The target was a bacterial SnoaL-like domain-containing protein.

Target sequence: MQQVLGQGFYGADYALTTNIQRDGHARRVDCNARLWRDAMNEQAIREALNTHWRASADGDLDAEHTIYADDAICDYPQSGERIHGRINLQALRGHHPGKPSGFAIRRIQGEGNLWITEYTINYQGRIAYTVSVMEFREGKVVHETQYFADPFEAPDWRSQWVERTA

Starting binder sequence: SREEKILKILNELNINQLKIIAAFLFKALGFLTDSEYKFIMASLSDEEDKKRAEEKFKELQKKIKNEEDAKDALELVFEVIYEKEKKQ

Predicted starting complex, target first:
């Protein structure tokens, strides 16, 4: 599979000679190729994230942590904690004292290598509203920041401007 | 013509197989590092699709003699994907 074309085809100078006096066809392919490569990388990241969150919801720690680089860093800014390395992160998550009863993704969104997931974790009726910010490099998460929020009562002073959601 | 022969090959393939062909061409043209290629190919994983794409790529390579031919083939891959996506 890796040897699809001859050695001469890989010549760097060959690419430099294809640009100016050709019809717009060659330039259009170069522009489209970069855009298509970026779209395929985005699709690959979405697939990796879907696998990651599915594994997290299922409690499959090994599958959940395949997305991370070995030296990935995870920050919990609300507690001032930083976890160094995939092994430490997996160990931390495997020792969590509670088991979630539900896990719901609201949105996965990103561009390039920066991705955000909004989701909730249900701990037997207690909802944690969670945001995960992930930075990718070469197909692996190298940095994740997680925020965990408890619900709070809607204050009365806003009532005339809001609609209540479930 | 060469274009017609290439299109005949590409039109036999499904969209996932065509994306695999595109990844082969990207790698060959130097648009992907080894790491990027592996990451993208994992997202396109279907063993039957990989086997068929590899077989058809061997036929396609007989029509490609240089970098310009490879770029032309890649554009045809995009066009065929676009046409097939419209029919879905």
């Amino acid at each position: 599979m890796q040897q699809v074309l001859g050695q001469g085809f890989y010549g760097a100078d060959y690419a430099l000679t294809t640009n100016i006096q050709r019809d717009g066809h060659a330039r259009r392919v170069d522009c489209n190729a970069r855009l298509w490569r970026d779209a395929m990388n985005e699709q690959a990241i979405r697939e990796a994230l879907n696998t990651h969150w599915r594994a997290s919801a299922d409690g499959d720690l090994d599958a959940e942590h395949t997305i991370y680089a070995d030296d990935a860093i995870c920050d919990y800014p609300q507690s001032g904690e930083r976890i160094h390395g995939r092994i430490n992160l997996q160990a931390l998550r495997g020792h969590h004292p509670g088991k979630p009863s539900g896990f719901a993704i609201r949105r996965i969104q990103g561009e390039g290598n920066l991705w955000i997931t909004e989701y909730t974790i249900n701990y037997q009726g207690r909802i944690a509203y969670t945001v995960s910010v992930m930075e990718f490099r070469e197909g692996k998460v190298v940095h994740e920041t997680q925020y965990f929020a408890d619900p709070f009562e809607a204050p009365d002073w806003r009532s005339q401007w809001v609609e209540r959601t479930a | 013509s060469r274009e017609e022969k290439i299109l005949k090959i590409l039109n036999e393939l499904n969209i996932n197989q065509l994306k695999i062909i595109a990844a082969f061409l990207f790698k060959a043209l130097g648009f992907l590092t080894d790491s990027e290629y592996k990451f993208i190919m994992a997202s396109l994983s279907d063993e039957e699709d990989k086997k068929r794409a590899e077989e058809k790529f061997k036929e396609l390579q007989k029509k490609i003699k240089n970098e310009e031919d490879a770029k032309d083939a890649l554009e045809l891959v995009f066009e065929v994907i676009y046409e097939k996506e419209k029919k879905q």

All structures and binding effects described here were computed, and none was measured.

The first variant carried F26M, in the binder's second helix, where the phenylalanine lay against target residues A33, W36 and R37. Predicted affinity was far higher, and this variant became the template. Methionine kept the same partners, but the binder shifted, bringing its K19 against target M40 and its F31 against target D30. A flexible hydrophobic chain may have let the surfaces settle together more closely than a rigid ring allowed.

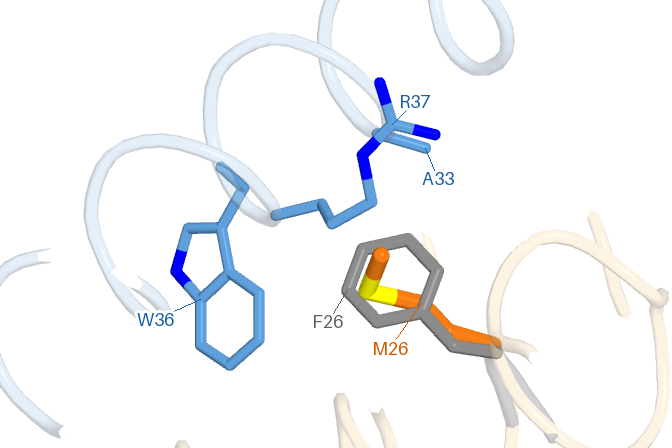
F26M beside target A33, W36 and R37, with the old binder laid onto the new pose, the old side chain gray, the new one orange and target residues blue. Dashes in these pictures mark polar contacts in a single prediction; the discussion ignores those that don't recur across predictions.

E75D/E79L altered the binder's fifth helix, where E75 touched target V29 and E79 had no consistent partner. The variant ranked about level with the template, which was retained. In a shifted pose, D75 still met V29 and formed a salt bridge with target R28, while L79 made no steady contact. An exposed charge pair may gain little over the same groups interacting with water.

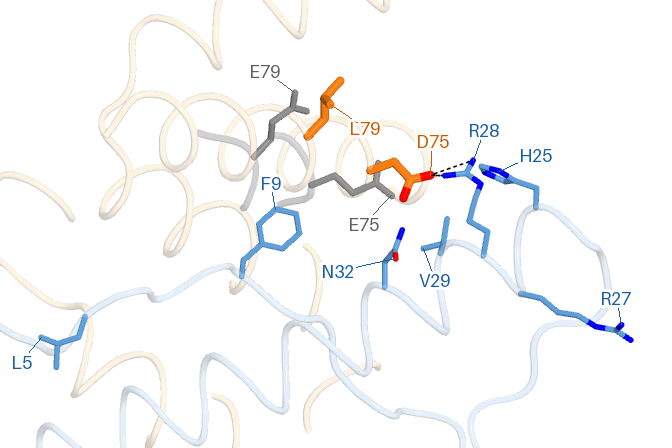
E75D/E79L with target L5, F9, H25, R27, R28, V29 and N32.

In the third helix, S43T replaced a serine that rested on target A44. Predicted binding was essentially unchanged, and the edit was not kept. The binder moved and threonine reached target E47 as well as A44, so there appeared to be room for an extra methyl group but little reward for it.

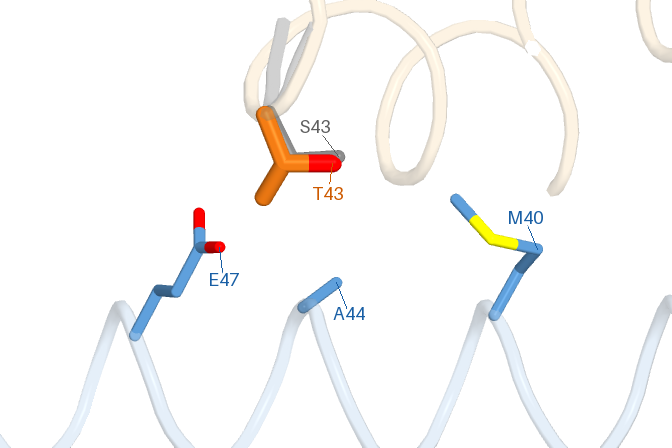
S43T with target M40, A44 and E47, the old binder laid onto the new pose.

F39H/E75Y changed two helices at once. Binder F39 had packed against target N41, A44, I45 and G139, and E75 against V29. This variant was expected to be a much weaker binder and was discarded. In the altered pose, H39 retained A44, I45 and G139 but not N41, and Y75 left V29 and only grazed target Y14. A polar ring may have suited the largely nonpolar site at 39 poorly, although either edit could have caused the loss.

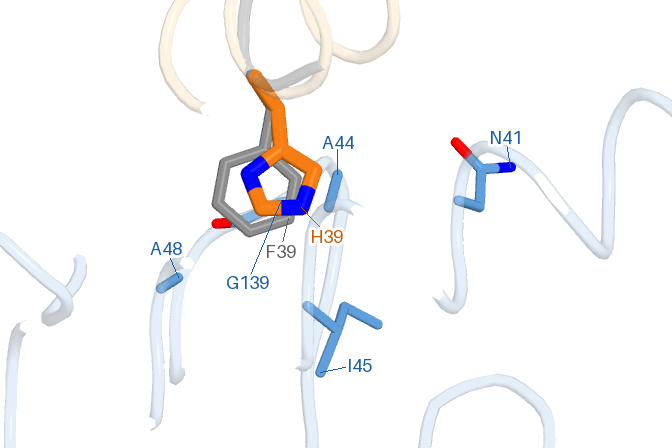
F39H with target N41, A44, I45, A48 and G139, the old binder laid onto the new pose.

F39L acted alone on the same phenylalanine, removing the ring that spanned target N41, A44, I45 and G139. The edit was predicted to weaken binding, so F39 stayed. The binder shifted, and leucine touched only A44. Since leucine is also hydrophobic, the site probably required the reach and broad face of the ring as well.

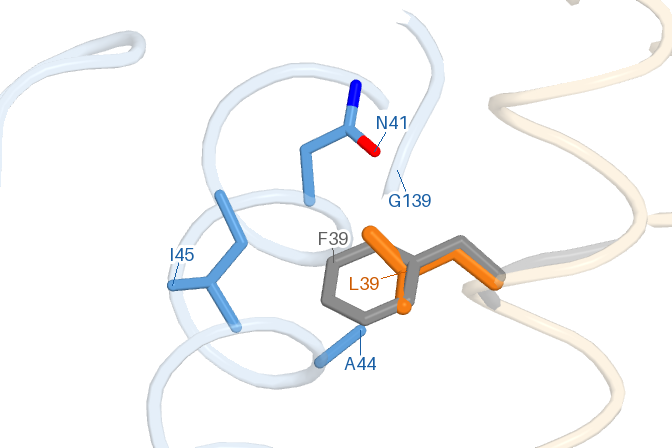
F39L with target N41, A44, I45 and G139, the old binder laid onto the new pose.

S35Q lengthened a third-helix residue that contacted E138, in a loop of the target. The ranking hardly moved, and the template stood. Despite a change in pose, glutamine lay against E138 as serine had, suggesting that a longer polar chain found nothing more to use there.

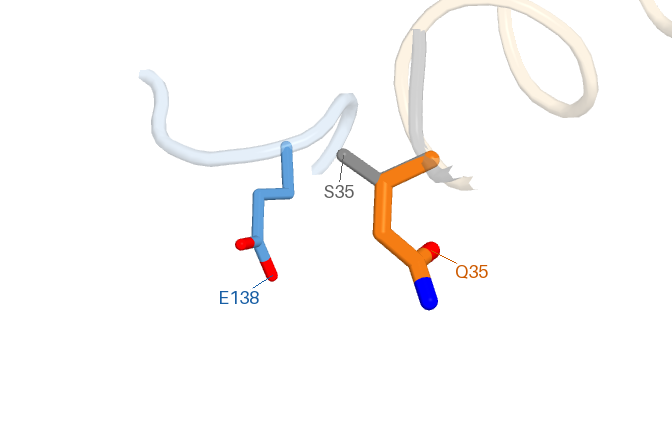
S35Q with target E138, the old binder laid onto the new pose.

The neighbouring binder residue, a glutamate that only brushed target R37, was shortened by E36D. Predicted affinity stayed about the same, and the edit was dropped. Aspartate's contact with R37 was equally marginal, although the pose shifted and binder E75 gained a hydrogen bond to target N32. Neither acid appeared to make much use of the nearby positive charge.

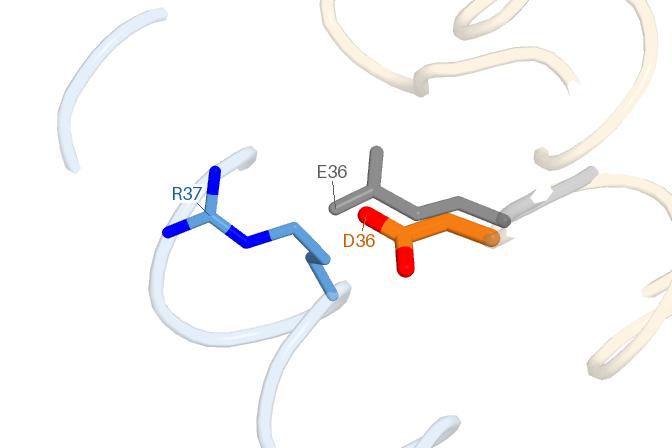
E36D with target R37, the old binder laid onto the new pose.

S43G/K71L removed the serine side chain on target A44 and replaced a fifth-helix lysine that packed on target V29 and formed a salt bridge with D30. The pair had no appreciable predicted effect and was not adopted. G43 skimmed target Q43, A44 and E47, while L71 kept V29 without the salt bridge. As the binder moved, its A70 met target F9 and its I81 met target W36. Either the lost interactions mattered little or the new packing offset them.

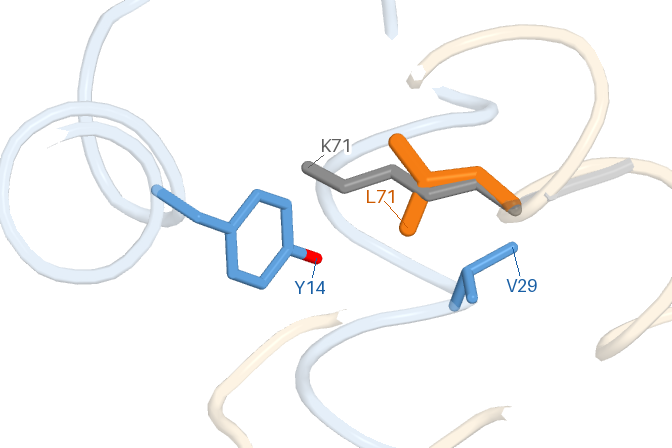
K71L with target Y14 and V29, the old binder laid onto the new pose.

F57Y/E75M combined an edit in the fourth helix, where F57 had no steady target contact, with replacement of the glutamate on target V29. The pair was predicted to strengthen binding, and both edits entered the template. Y57 still had no regular partner, whereas M75, in a shifted pose, lay along target R28, V29 and N32. A flexible nonpolar chain plausibly covered this helical surface better than an acid, but the edits were not tested separately, and an indirect contribution from Y57 could not be excluded.

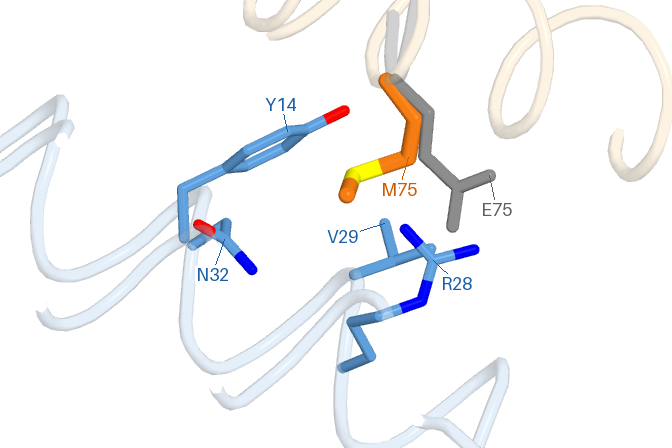
E75M with target Y14, R28, V29 and N32, the old binder laid onto the new pose.

E36L returned to the binder glutamate at the fringe of target R37. The variant ranked better and became the template. Leucine packed against target R37 and N41. Nearby, binder T33 took over from S35 in contacting target E138 and formed a hydrogen bond to it. Given the neutral result with aspartate, the gain suggested that the carbon-rich stem of R37 was more useful to this position than its charge.

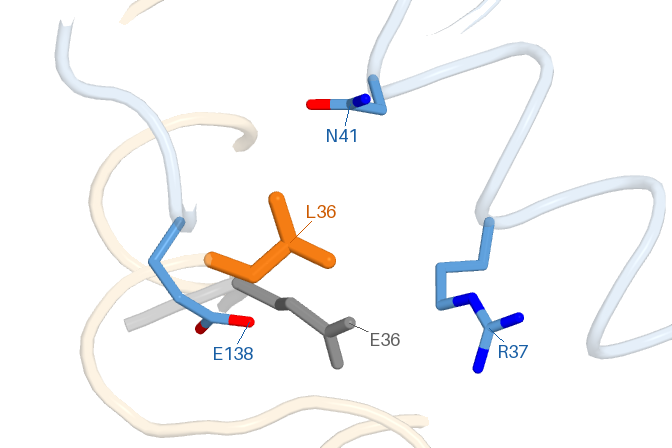
E36L with target R37, N41 and E138.

F39L was then tested on this template, in which the ring contacted target A44, I45, A48 and G139. This time predicted affinity was far lower, and phenylalanine was again retained. Leucine reached A44 and G139 but missed I45 and A48. Binder T33 also lost its packing and hydrogen bond with target E138, which S35 touched once more. The ring thus seemed both to fill its own site and to support the adjoining loop contact.

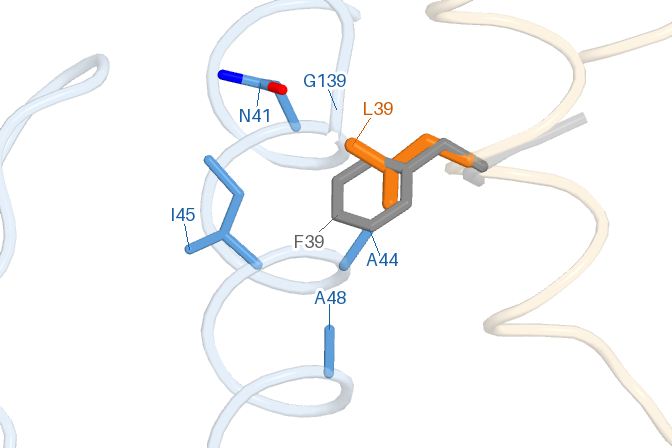
F39L with target N41, A44, I45, A48 and G139.

In the loop after the binder's third helix, L44N replaced a leucine that sat on target M40. The edit was predicted to impair binding and was set aside. The pose changed, and asparagine held no steady contact with the target. Its short, polar side chain was probably a poor substitute for hydrophobic cover over the methionine.

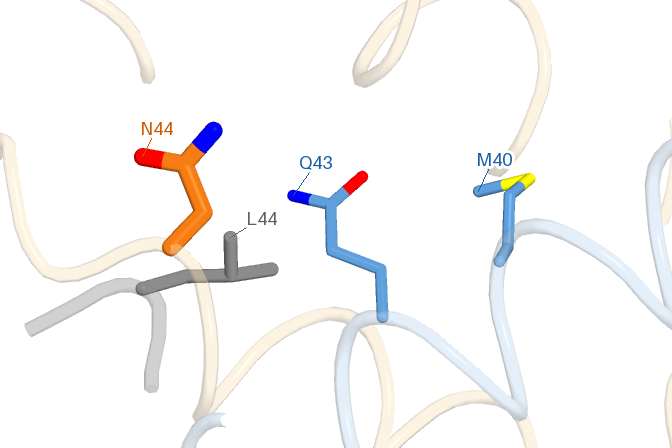
L44N with target M40 and Q43.

F31W enlarged the aromatic residue in the loop between the binder's second and third helices, which lay on target V29, D30 and A33. It ranked worse than the template and was not carried forward. Tryptophan kept the same partners, but the binder was displaced: its M26 lost target R37, and its M75 exchanged target N32 for H25. The larger ring may have been accommodated at the expense of packing elsewhere.

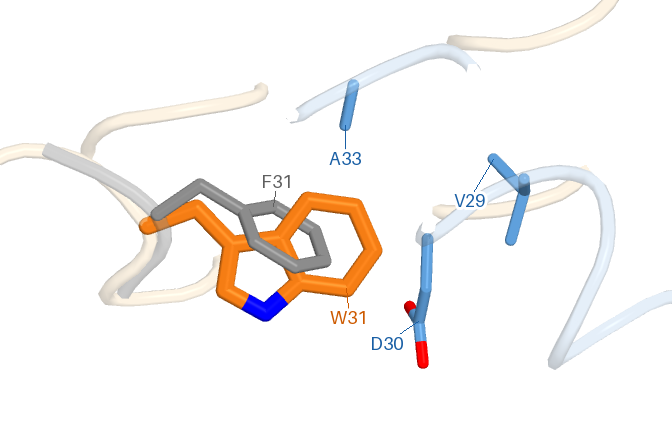
F31W with target V29, D30 and A33, the old binder laid onto the new pose.

K19V shortened a second-helix lysine that ran along target W36 and M40 and formed a hydrogen bond with Q43. The result was expected to be a far weaker binder, so the template was kept. Valine touched target A33 instead, in a rearranged pose where binder M26 gained target M40 but binder A22 lost W36 and L44 lost M40. A short, branched side chain apparently could not span the same surface, and it is also less favorable within a helix.

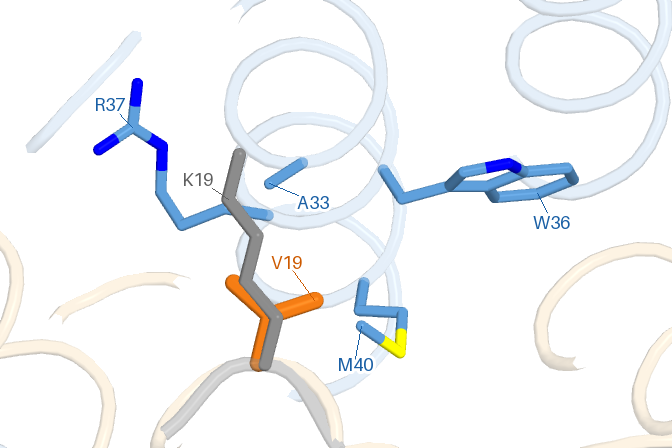
K19V with target A33, W36, R37 and M40, the old binder laid onto the new pose.

A23R/D72H replaced a second-helix alanine that lightly touched target W36 and a fifth-helix aspartate hydrogen-bonded to target H25. The variant ranked far worse and was rejected. No reliable pose was obtained, so contacts could not explain the result. Arginine might have crowded W36, or histidine might have disrupted the pairing with H25, but the two effects could not be separated.

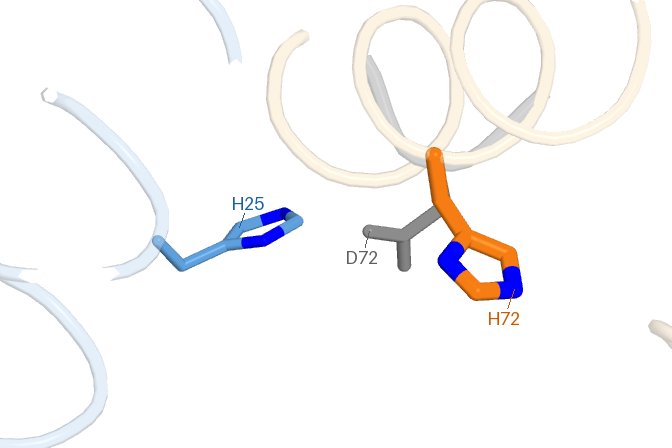
D72H with target H25, the variant laid onto the earlier design's pose.

L44I exchanged the binder leucine on target M40 for its isomer. Predicted affinity was little different, and leucine remained. Isoleucine packed on M40 too. Together with the asparagine result, this suggested that hydrophobic character mattered more here than the position of the branch.

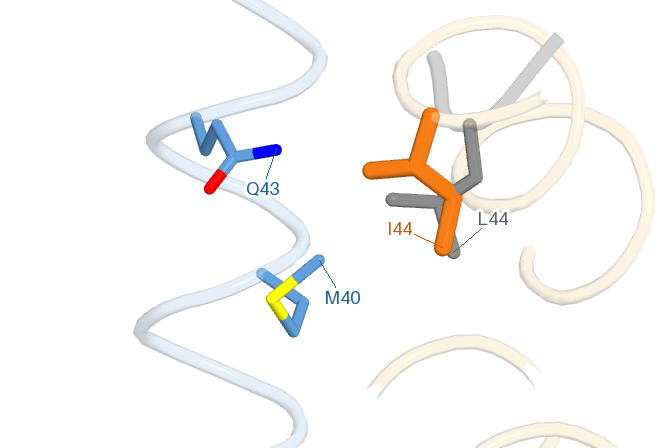
L44I with target M40 and Q43.

K19R substituted another long, basic residue for the lysine contacting target W36, M40 and Q43. The variant was expected to bind about as well as the template, which was left unchanged. Arginine kept M40 but lost W36 and the hydrogen bond to Q43. Elsewhere, binder I40 gained target W36 and binder M26 lost R37. Set beside valine, this implied that a chain long enough to reach M40 mattered more than that particular hydrogen bond.

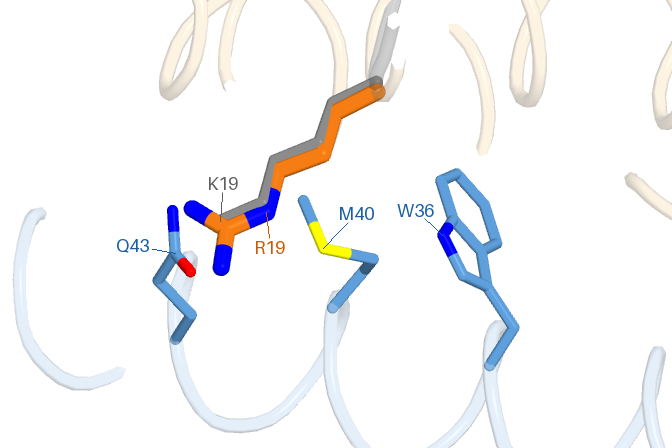
K19R with target W36, M40 and Q43.

The best design overall was therefore F26M/E36L/F57Y/E75M, which ranked far better than the starting binder and had a confidently predicted interface.

Final binder sequence: SREEKILKILNELNINQLKIIAAFLMKALGFLTDSLYKFIMASLSDEEDKKRAEEKYKELQKKIKNEEDAKDALMLVFEVIYEKEKKQ

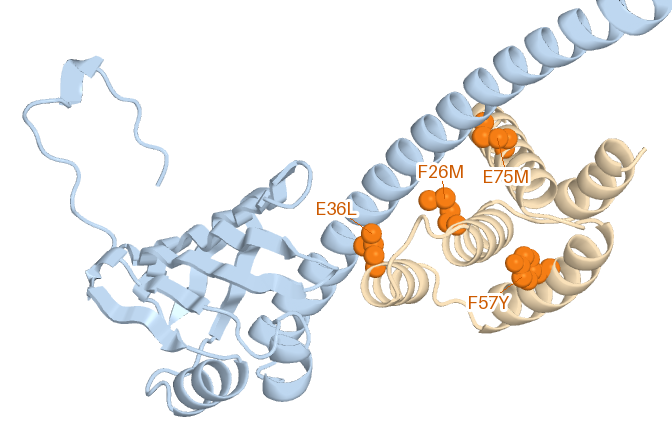
The final complex, with the target pale blue, the binder pale orange and the side chains that differ from the start shown as orange spheres.

Overall, the predictions favored well-fitted nonpolar packing along the target's helical surface from V29 to A48. At binder position 26, flexible methionine was much preferred to phenylalanine over target A33, W36 and R37. Position 39 favored phenylalanine against target A44, I45, A48 and G139, and position 36 favored leucine over an acid beside target R37 and N41. Target M40 was best served by a long side chain at binder 19, lysine or arginine, and a hydrophobic one at 44, leucine or isoleucine. Methionine at 75, on target V29 and N32, was favored in combination with Y57. Binder A22, L32, T33, I40 and F78 also contributed contacts but were never varied.

The predictions disfavored leucine at binder 39, valine at 19, asparagine at 44 and tryptophan in place of F31, as well as the pairs F39H/E75Y and A23R/D72H. Conservative polar changes at 35, 36 and 43 made little difference, as did the variants that gained or lost a salt bridge. Additional contacts alone did not ensure a better ranking, and the preferred side chains were those that appeared to fill their own sites without disturbing neighbouring packing.